# Side-chain swaps in a minibinder for ribosomal protein uS5

The starting design is a 63-residue minibinder that lays its first strand alongside a strand of its target, small ribosomal subunit protein uS5 from Salinibacter ruber. All structures and outcomes here are computed predictions, not laboratory measurements.

Target sequence: MADRKEQKRVNAEKRQENWVDRLVSVNRVSKVVKGGRRFSFNTVVVVGNEDGLVGTGLGKANEVSSAISKGADDAKKNVIRVPMRDGTIPHKVVGKQDAGKVLLKPASPGTGVIAGGGVRAVLECAGYRNVLTKSLGTSNPHNQVKATINALAETEDALEVARRRDIPLEKVFNG

Starting design: SPGYDIYLSFTYRDDDGNLRVDTFPMYGEQQEELIEIAAEIKDMDPEEAVRVALEKSEALQAQ

Here is the predicted structure of the unmutated complex.
């Protein structure tokens, strides 16, 4: 029930948003076919509205532009809403995906997004302006991207904190 | 400068049958250049593709 209501809200927002795409990786792979060797492209793409919606997807095609388009389309199907206050995350969190492990920390204005590769793509597409990050594991770009999204999905919404504790939203952020 | 790294990589088997992955990082603002490189090398043998990707990546990073 709760998951269905959250998904309905996200789907409605997707119809009204201006999307940005970020390509994280392109990997050309050889495949053996009758008559010789052929190549295909695998892509990891992140999409977001720079205002709290972010998703990642995988693309595969014989041409790189097609693989990117497929990755972006796939990413839009996986979009979630992530919590944000004043350009940063609510609290420290660790995300994991297979061997991928990423630590995210809140940061003050002026810090910037301190991240590499796909982690940066996720945070910027989501609209974060100040986050400190650290890669804690060895992983491919997709696992890093997924670990980051998993971490963001685990962060507690400030509005939900205020409601649970029966305090004004201002006090959640100001103390 | 604000940007994010993106990667062009090649997964293939070498002459000994070992799986190889050669990876070329680029800045995020170089996405169109990466796409052009990937299209250019689409049908090249892995050795030639890696050589071309290295040359173009080094030229871009020298900017």
């Amino acid at each position: 029930m709760a998951d269905r209501k959250e998904q309905k809200r996200v789907n409605a927002e997707k119809r009204q948003e201006n999307w940005v795409d970020r390509l994280v990786s392109v990997n050309r792979v050889s495949k053996v076919v009758k008559g010789g060797r052929r190549f295909s492209f695998n892509t990891v793409v992140v999409v977001g509205n720079e205002d709290g919606l972010v998703g990642t997807g995988l693309g595969k095609a014989n041409e790189v532009s097609s693989a990117i388009s497929k990755g972006a389309d796939d990413a839009k199907k996986n979009v979630i809403r992530v919590p944000m206050r004043d350009g940063t995350i609510p609290h420290k969190v660790v995300g994991k995906q297979d061997a991928g492990k990423v630590l995210l920390k809140p940061a003050s204005p002026g810090t910037g997004v301190i991240a590499g590769g796909g982690v940066r793509a996720v945070l910027e597409c989501a609209g974060y302006r100040n986050v400190l990050t650290k890669s804690l594991g060895t992983s491919n770009p997709h696992n890093q991207v997924k670990a980051t999204i998993n971490a963001l999905a685990e962060t507690e919404d400030a509005l939900e904190v205020a409601r649970r504790r029966d305090i004004p939203l201002e006090k959640v952020f100001n103390g | 400068s604000p940007g994010y790294d993106i990667y062009l990589s090649f997964t293939y088997r070498d002459d000994d049958g070992n799986l190889r992955v050669d990876t070329f990082p680029m800045y995020g603002e170089q996405q169109e250049e990466l796409i052009e490189i990937a299209a250019e090398i689409k049908d090249m043998d892995p050795e030639e593709a890696v050589r071309v990707a290295l040359e173009k990546s080094e030229a871009l990073q020298a900017q």

Binder residues Y7, S9 and T11 pair through backbone hydrogen bonds with target V24, V26 and R28. The binder's first helix covers a hydrophobic patch formed by target L23, V26, F41, V64 and I68. Where that helix ends, the backbone of binder I41, K42 and M44 hydrogen-bonds to target R28. Each round makes a swap in the incumbent, the best design so far, and only a swap that improves on it is carried forward.

1. D43F replaces a binder loop aspartate that grazes target R28 and F39. Does the variant at least equal the incumbent? No, its predicted binding falls short. It cannot be placed reliably on the target, so there are no contacts to explain the loss.

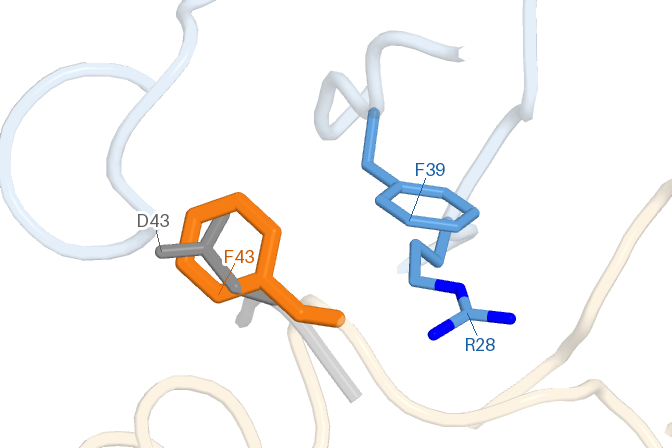
Binder swap D43F near target R28 and F39, with the old side chain in gray, the new one in orange and target residues in blue. These views use one predicted model apiece and draw its polar contacts as dashes; the text counts only contacts that most of the models share.

2. G28R puts arginine in place of a binder loop glycine that has no lasting contact with the target. What is the verdict? Very favourable: predicted binding improves greatly, and the swap is kept. The new arginine forms a salt bridge with target E124 and rests against target R22. These gains apparently outweigh both the like charge of R22 and the loss of a salt bridge between binder D45 and target R37.

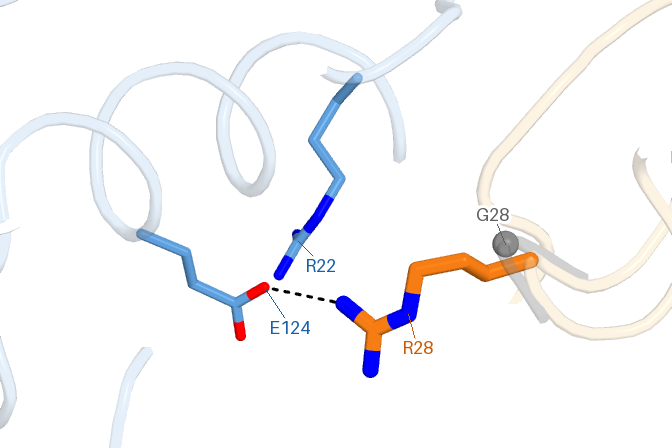
Binder swap G28R with target R22 and E124.

3. Binder T11 hydrogen-bonds to target N27 and pairs with the backbone of target R28. Is T11W a good idea or a bad one? A bad one, as predicted binding drops. Tryptophan keeps those bonds and leans on target N27 and V29, but among other shifts, binder S9 loses its bond to N27 and binder P46 leaves target F39. The large ring may unsettle the surrounding fit.

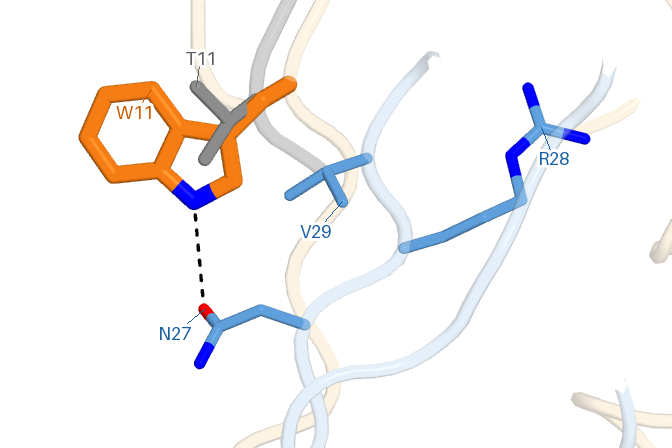
Binder swap T11W with target N27, R28 and V29.

4. Binder S9 pairs with the backbone of target V26 and R28 and hydrogen-bonds to target N27. Does S9Y compromise binding? Yes, the variant is predicted to bind less well. Tyrosine preserves the pairing and touches target S25, N27 and P141, but the bond to N27 goes and binder I6 shifts from target V24 to L23. The ring's bulk probably nudges the strand out of position.

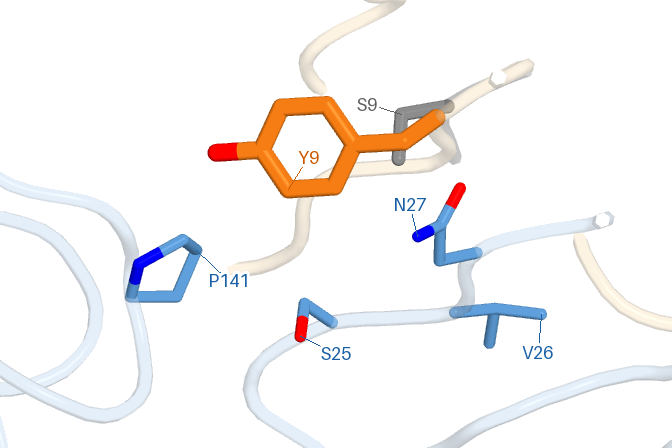
Binder swap S9Y with target S25, V26, N27 and P141.

5. I6L reshapes a binder side chain that sits against target V24. Does the variant clear the bar set by the incumbent? It draws level in predicted binding, so I6 stays. Leucine reaches target L23 as well as V24, and binder D5 gains a hydrogen bond to the backbone of target G117. Either aliphatic shape seems adequate here.

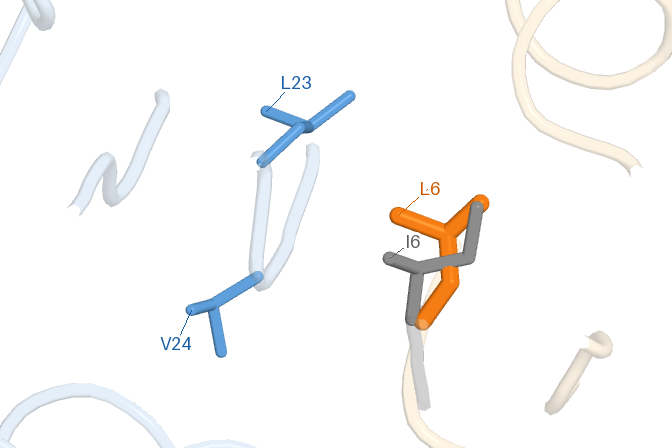
Binder swap I6L with target L23 and V24.

6. D45S removes the charge from a binder loop residue that only brushes target R28, R37 and F39. How does it fare? Neutrally: computed binding is essentially unchanged. Serine just skims target R28. The aspartate's salt bridge with target R37 was already lost in round 2, so there is probably little left to give up.

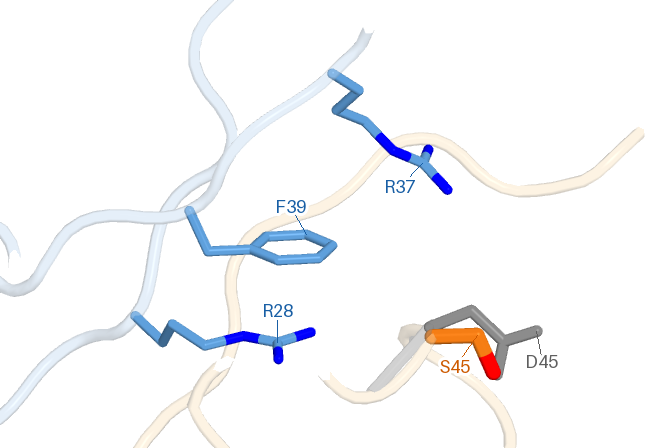
Binder swap D45S with target R28, R37 and F39.

7. A49, in the binder's second helix, makes only faint contact with target R28. Is A49L good or bad for binding? Bad, with a steep predicted drop. No dependable bound arrangement emerges. One possibility is that leucine crowds the binder's own fold near the loop that holds target R28.

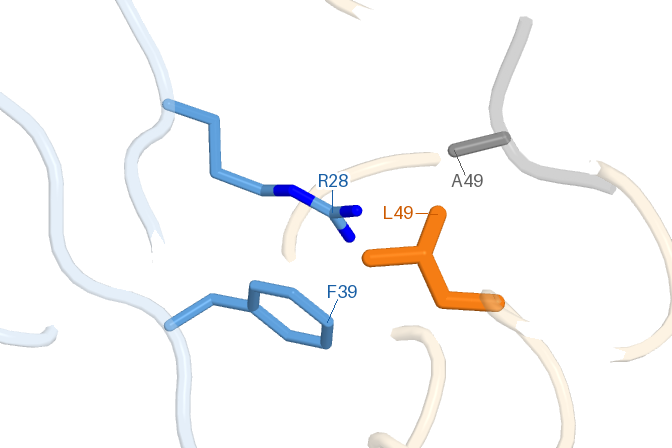
Binder swap A49L, overlaid on the earlier design's pose, with target R28 and F39.

8. L34, in the binder's first helix, rests on target V26. Does L34Y weaken binding relative to the incumbent? Yes, predicted binding is far weaker, and the variant's position on the target is uncertain. A longer, rigid side chain with a polar tip may not fit the hydrophobic space that leucine fills.

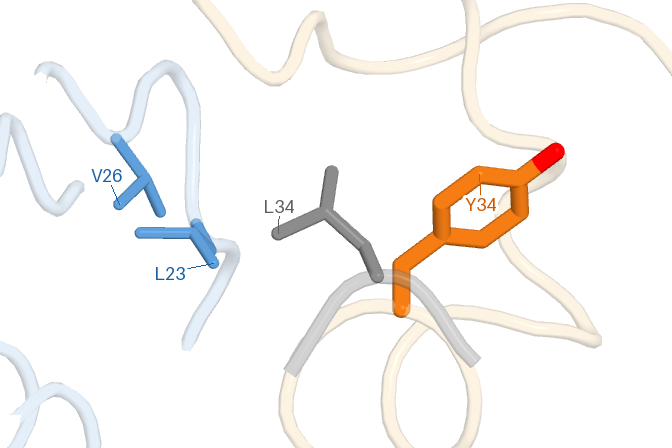
Binder swap L34Y with target L23 and V26.

9. M44W enlarges a binder loop residue whose backbone hydrogen-bonds to target R28. Does the variant measure up to the incumbent? No, it is predicted to fall far short, and it has no trustworthy placement. Although methionine bonds through its backbone, its side chain may help shape the loop in a way that a bulky ring cannot.

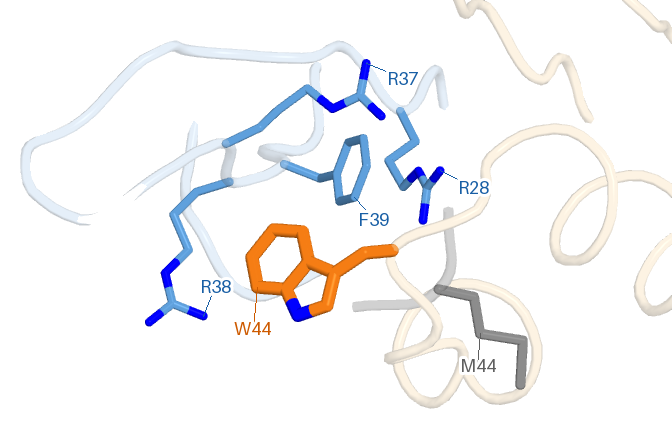
Binder swap M44W, overlaid on the earlier design's pose, with target R28, R37, R38 and F39.

10. M44Q gives the same binder position, with its backbone bond to target R28, a polar amide side chain. What is the verdict? Neutral: predicted binding stays about the same, and methionine remains. Glutamine retains the backbone bond. Like methionine, it is uncharged and flexible, and its reach is similar, which may be enough to preserve the loop.

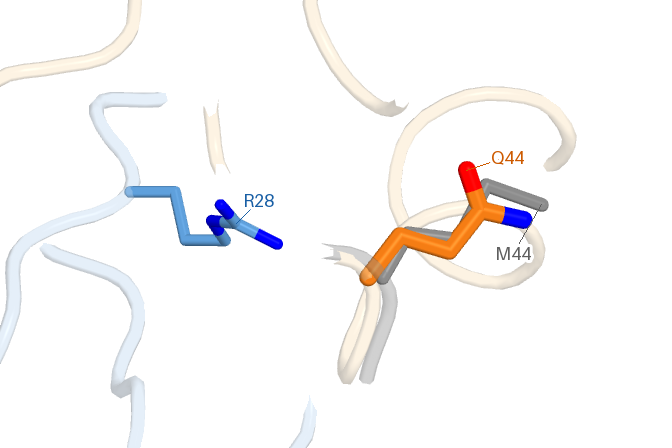
Binder swap M44Q with target R28.

11. M44E places a negative charge where binder methionine offers its backbone to target R28. Good idea or bad? Bad, since predicted binding falls sharply. The variant finds no convincing pose, despite the arginine nearby. Glutamate is almost the same shape as glutamine, so the charge is the likely culprit, perhaps because binder D43 and D45 already make this loop acidic.

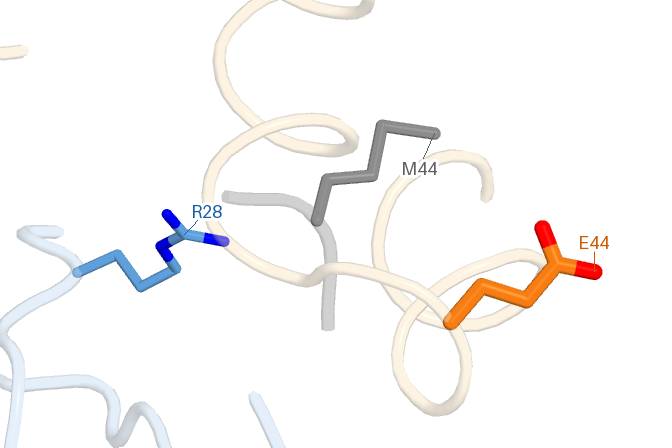
Binder swap M44E, overlaid on the earlier design's pose, with target R28.

12. Y7Q removes an aromatic ring from a binder residue that pairs with the backbone of target V24 and V26. Does it compromise binding? No, it is a predicted improvement, and it joins G28R in the incumbent. Glutamine keeps the pairing and settles against target S25, while binder I6 regains contact with target L23. A slimmer polar side chain may suit the small, polar serine better.

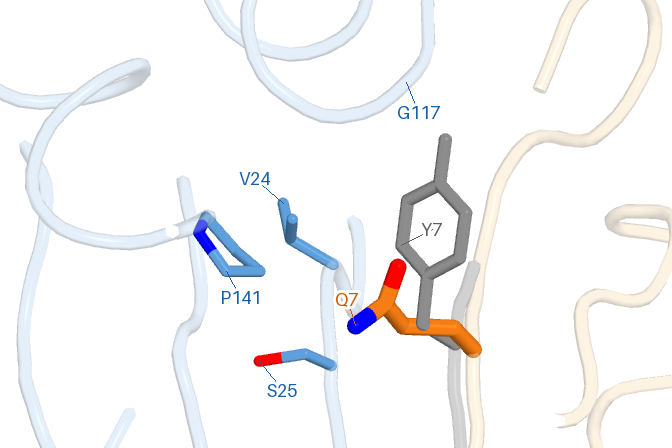
Binder swap Y7Q with target V24, S25, G117 and P141.

13. M44W returns, now in a binder carrying Q7, again replacing the methionine whose backbone bonds to target R28. Does it clear the bar? No, its computed binding is far below the incumbent's. Tryptophan loses that bond and only grazes target R28 and R37. Among other changes, binder I6 and A38 part from target V24 and V64, respectively, suggesting that a disturbance in this loop spreads across the interface.

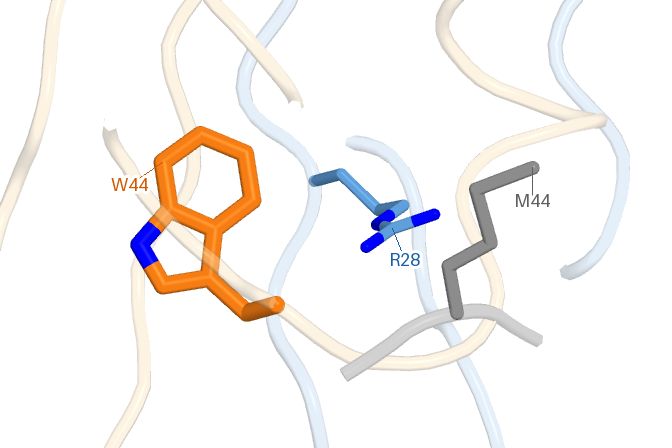
Binder swap M44W with target R28, the old binder overlaid on the new pose.

14. L8G strips away a binder side chain that lies against target V26. How does this turn out? Very unfavourably, with much weaker predicted binding. Glycine hardly reaches V26, and binder I6, Q7 and I41 lose their respective contacts with target V24, S25 and F41, though Q7 picks up target P141. Glycine probably both leaves a hydrophobic gap and loosens the strand.

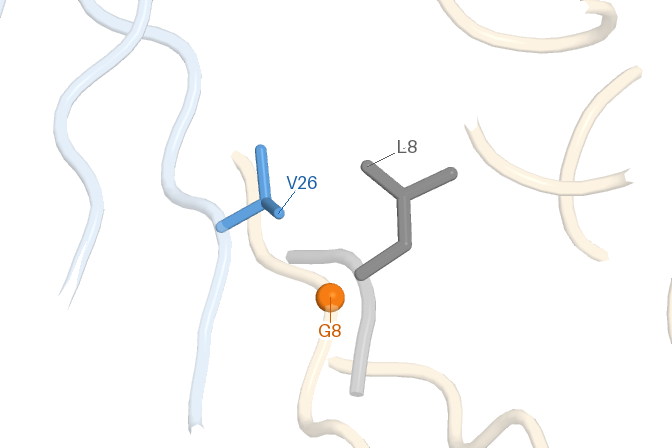
Binder swap L8G with target V26.

15. F10I replaces a binder ring that leans on target R28. Is that a good move or a bad one? A good one: predicted affinity rises, and the swap enters the incumbent. Isoleucine itself scarcely meets target N27 and R28. Elsewhere, binder D5 and K42 gain hydrogen bonds to the backbone of target G117 and F39, respectively, while binder I6 and I41 lose some packing. The benefit may be indirect, with a smaller, strand-favouring residue letting the binder seat better.

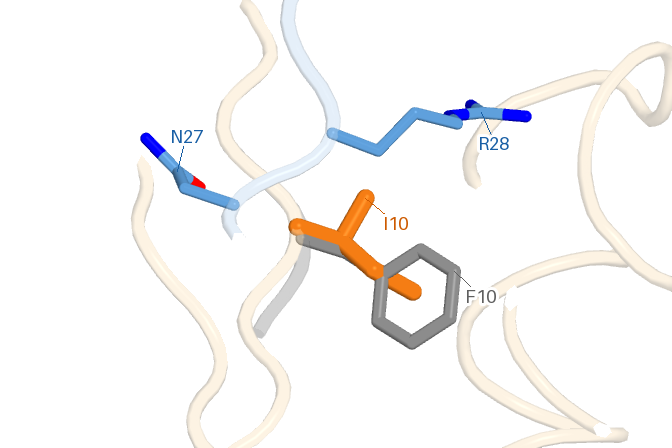
Binder swap F10I with target N27 and R28.

16. M44N puts a short amide at the binder position whose backbone bonds to target R28. Does binding suffer? Yes, the predicted loss is large, and no reliable pose is found. Asparagine is just one methylene shorter than the tolerated glutamine, which suggests that this position needs reach as well as neutrality.

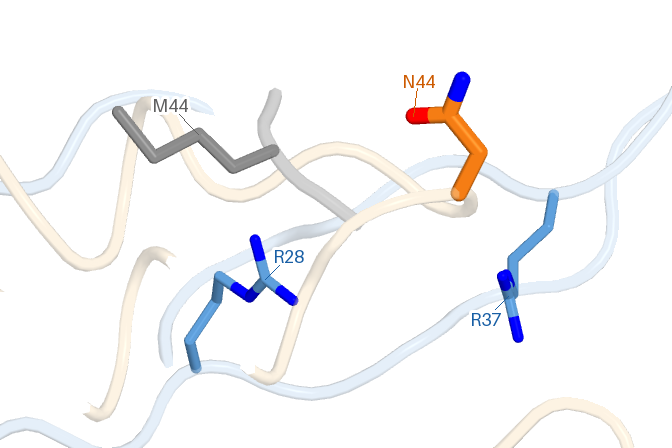
Binder swap M44N, overlaid on the earlier design's pose, with target R28 and R37.

17. S9L replaces the binder serine that hydrogen-bonds to target N27 and pairs with target V26 and R28. Is the variant at least as good as the incumbent? Yes, it is a predicted match, though S9 stays. Leucine keeps the pairing and trades the bond to N27 for packing against it. That bond thus seems replaceable, which points to bulk as tyrosine's problem in round 4.

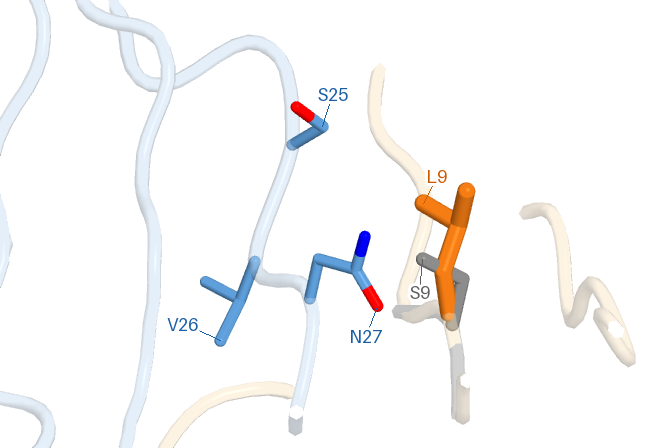
Binder swap S9L with target S25, V26 and N27.

18. T11Q lengthens the binder residue that hydrogen-bonds to target N27 and pairs with target R28. What is the verdict? Neutral: modelled binding holds steady, and T11 stays. Glutamine keeps those bonds and reaches target V29, while binder P46 leaves target F39. Tryptophan shares these changes in round 3, so they are unlikely to explain its poorer result on their own.

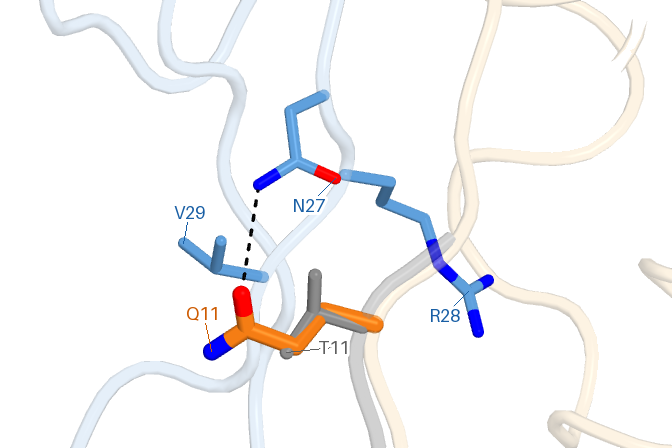
Binder swap T11Q with target N27, R28 and V29.

The best design overall carries Y7Q/F10I/G28R. It is predicted to bind far better than the starting design, and its interface is modelled with confidence.

Final design: SPGYDIQLSITYRDDDGNLRVDTFPMYREQQEELIEIAAEIKDMDPEEAVRVALEKSEALQAQ

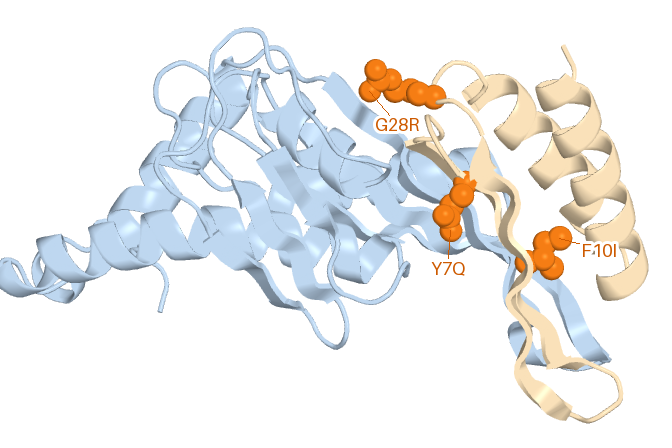
The whole final complex, with the target in pale blue, the binder in pale orange and the side chains that differ from the start as orange spheres.

Against this target, the predictions favour a binder strand whose positions 7, 9 and 11 pair with the backbone of target V24, V26 and R28. Modest side chains suit that strand: isoleucine or leucine at 6, glutamine at 7, serine or leucine at 9, isoleucine at 10, and threonine or glutamine at 11. The aromatic residues seen at 7, 9, 10 and 11 all do less well, even where they touch more of the target.

The predictions also favour keeping the target's hydrophobic patch covered. Binder L8 and L34 meet target V26, binder I35 meets target I68, and binder A38 meets target F41 and V64. Glycine at binder position 8 and tyrosine at 34 are both very costly. At binder position 28, an arginine within reach of target E124 brings a large predicted gain.

Finally, target R28 is held by the backbone of binder I41, K42 and M44, and the region around them appears sensitive. The predictions favour a long, flexible, uncharged side chain at binder position 44, either methionine or glutamine, and weigh heavily against tryptophan, glutamate and asparagine there. Nearby in the binder, position 45 can give up its charge, but phenylalanine at 43 and leucine at 49 are best avoided.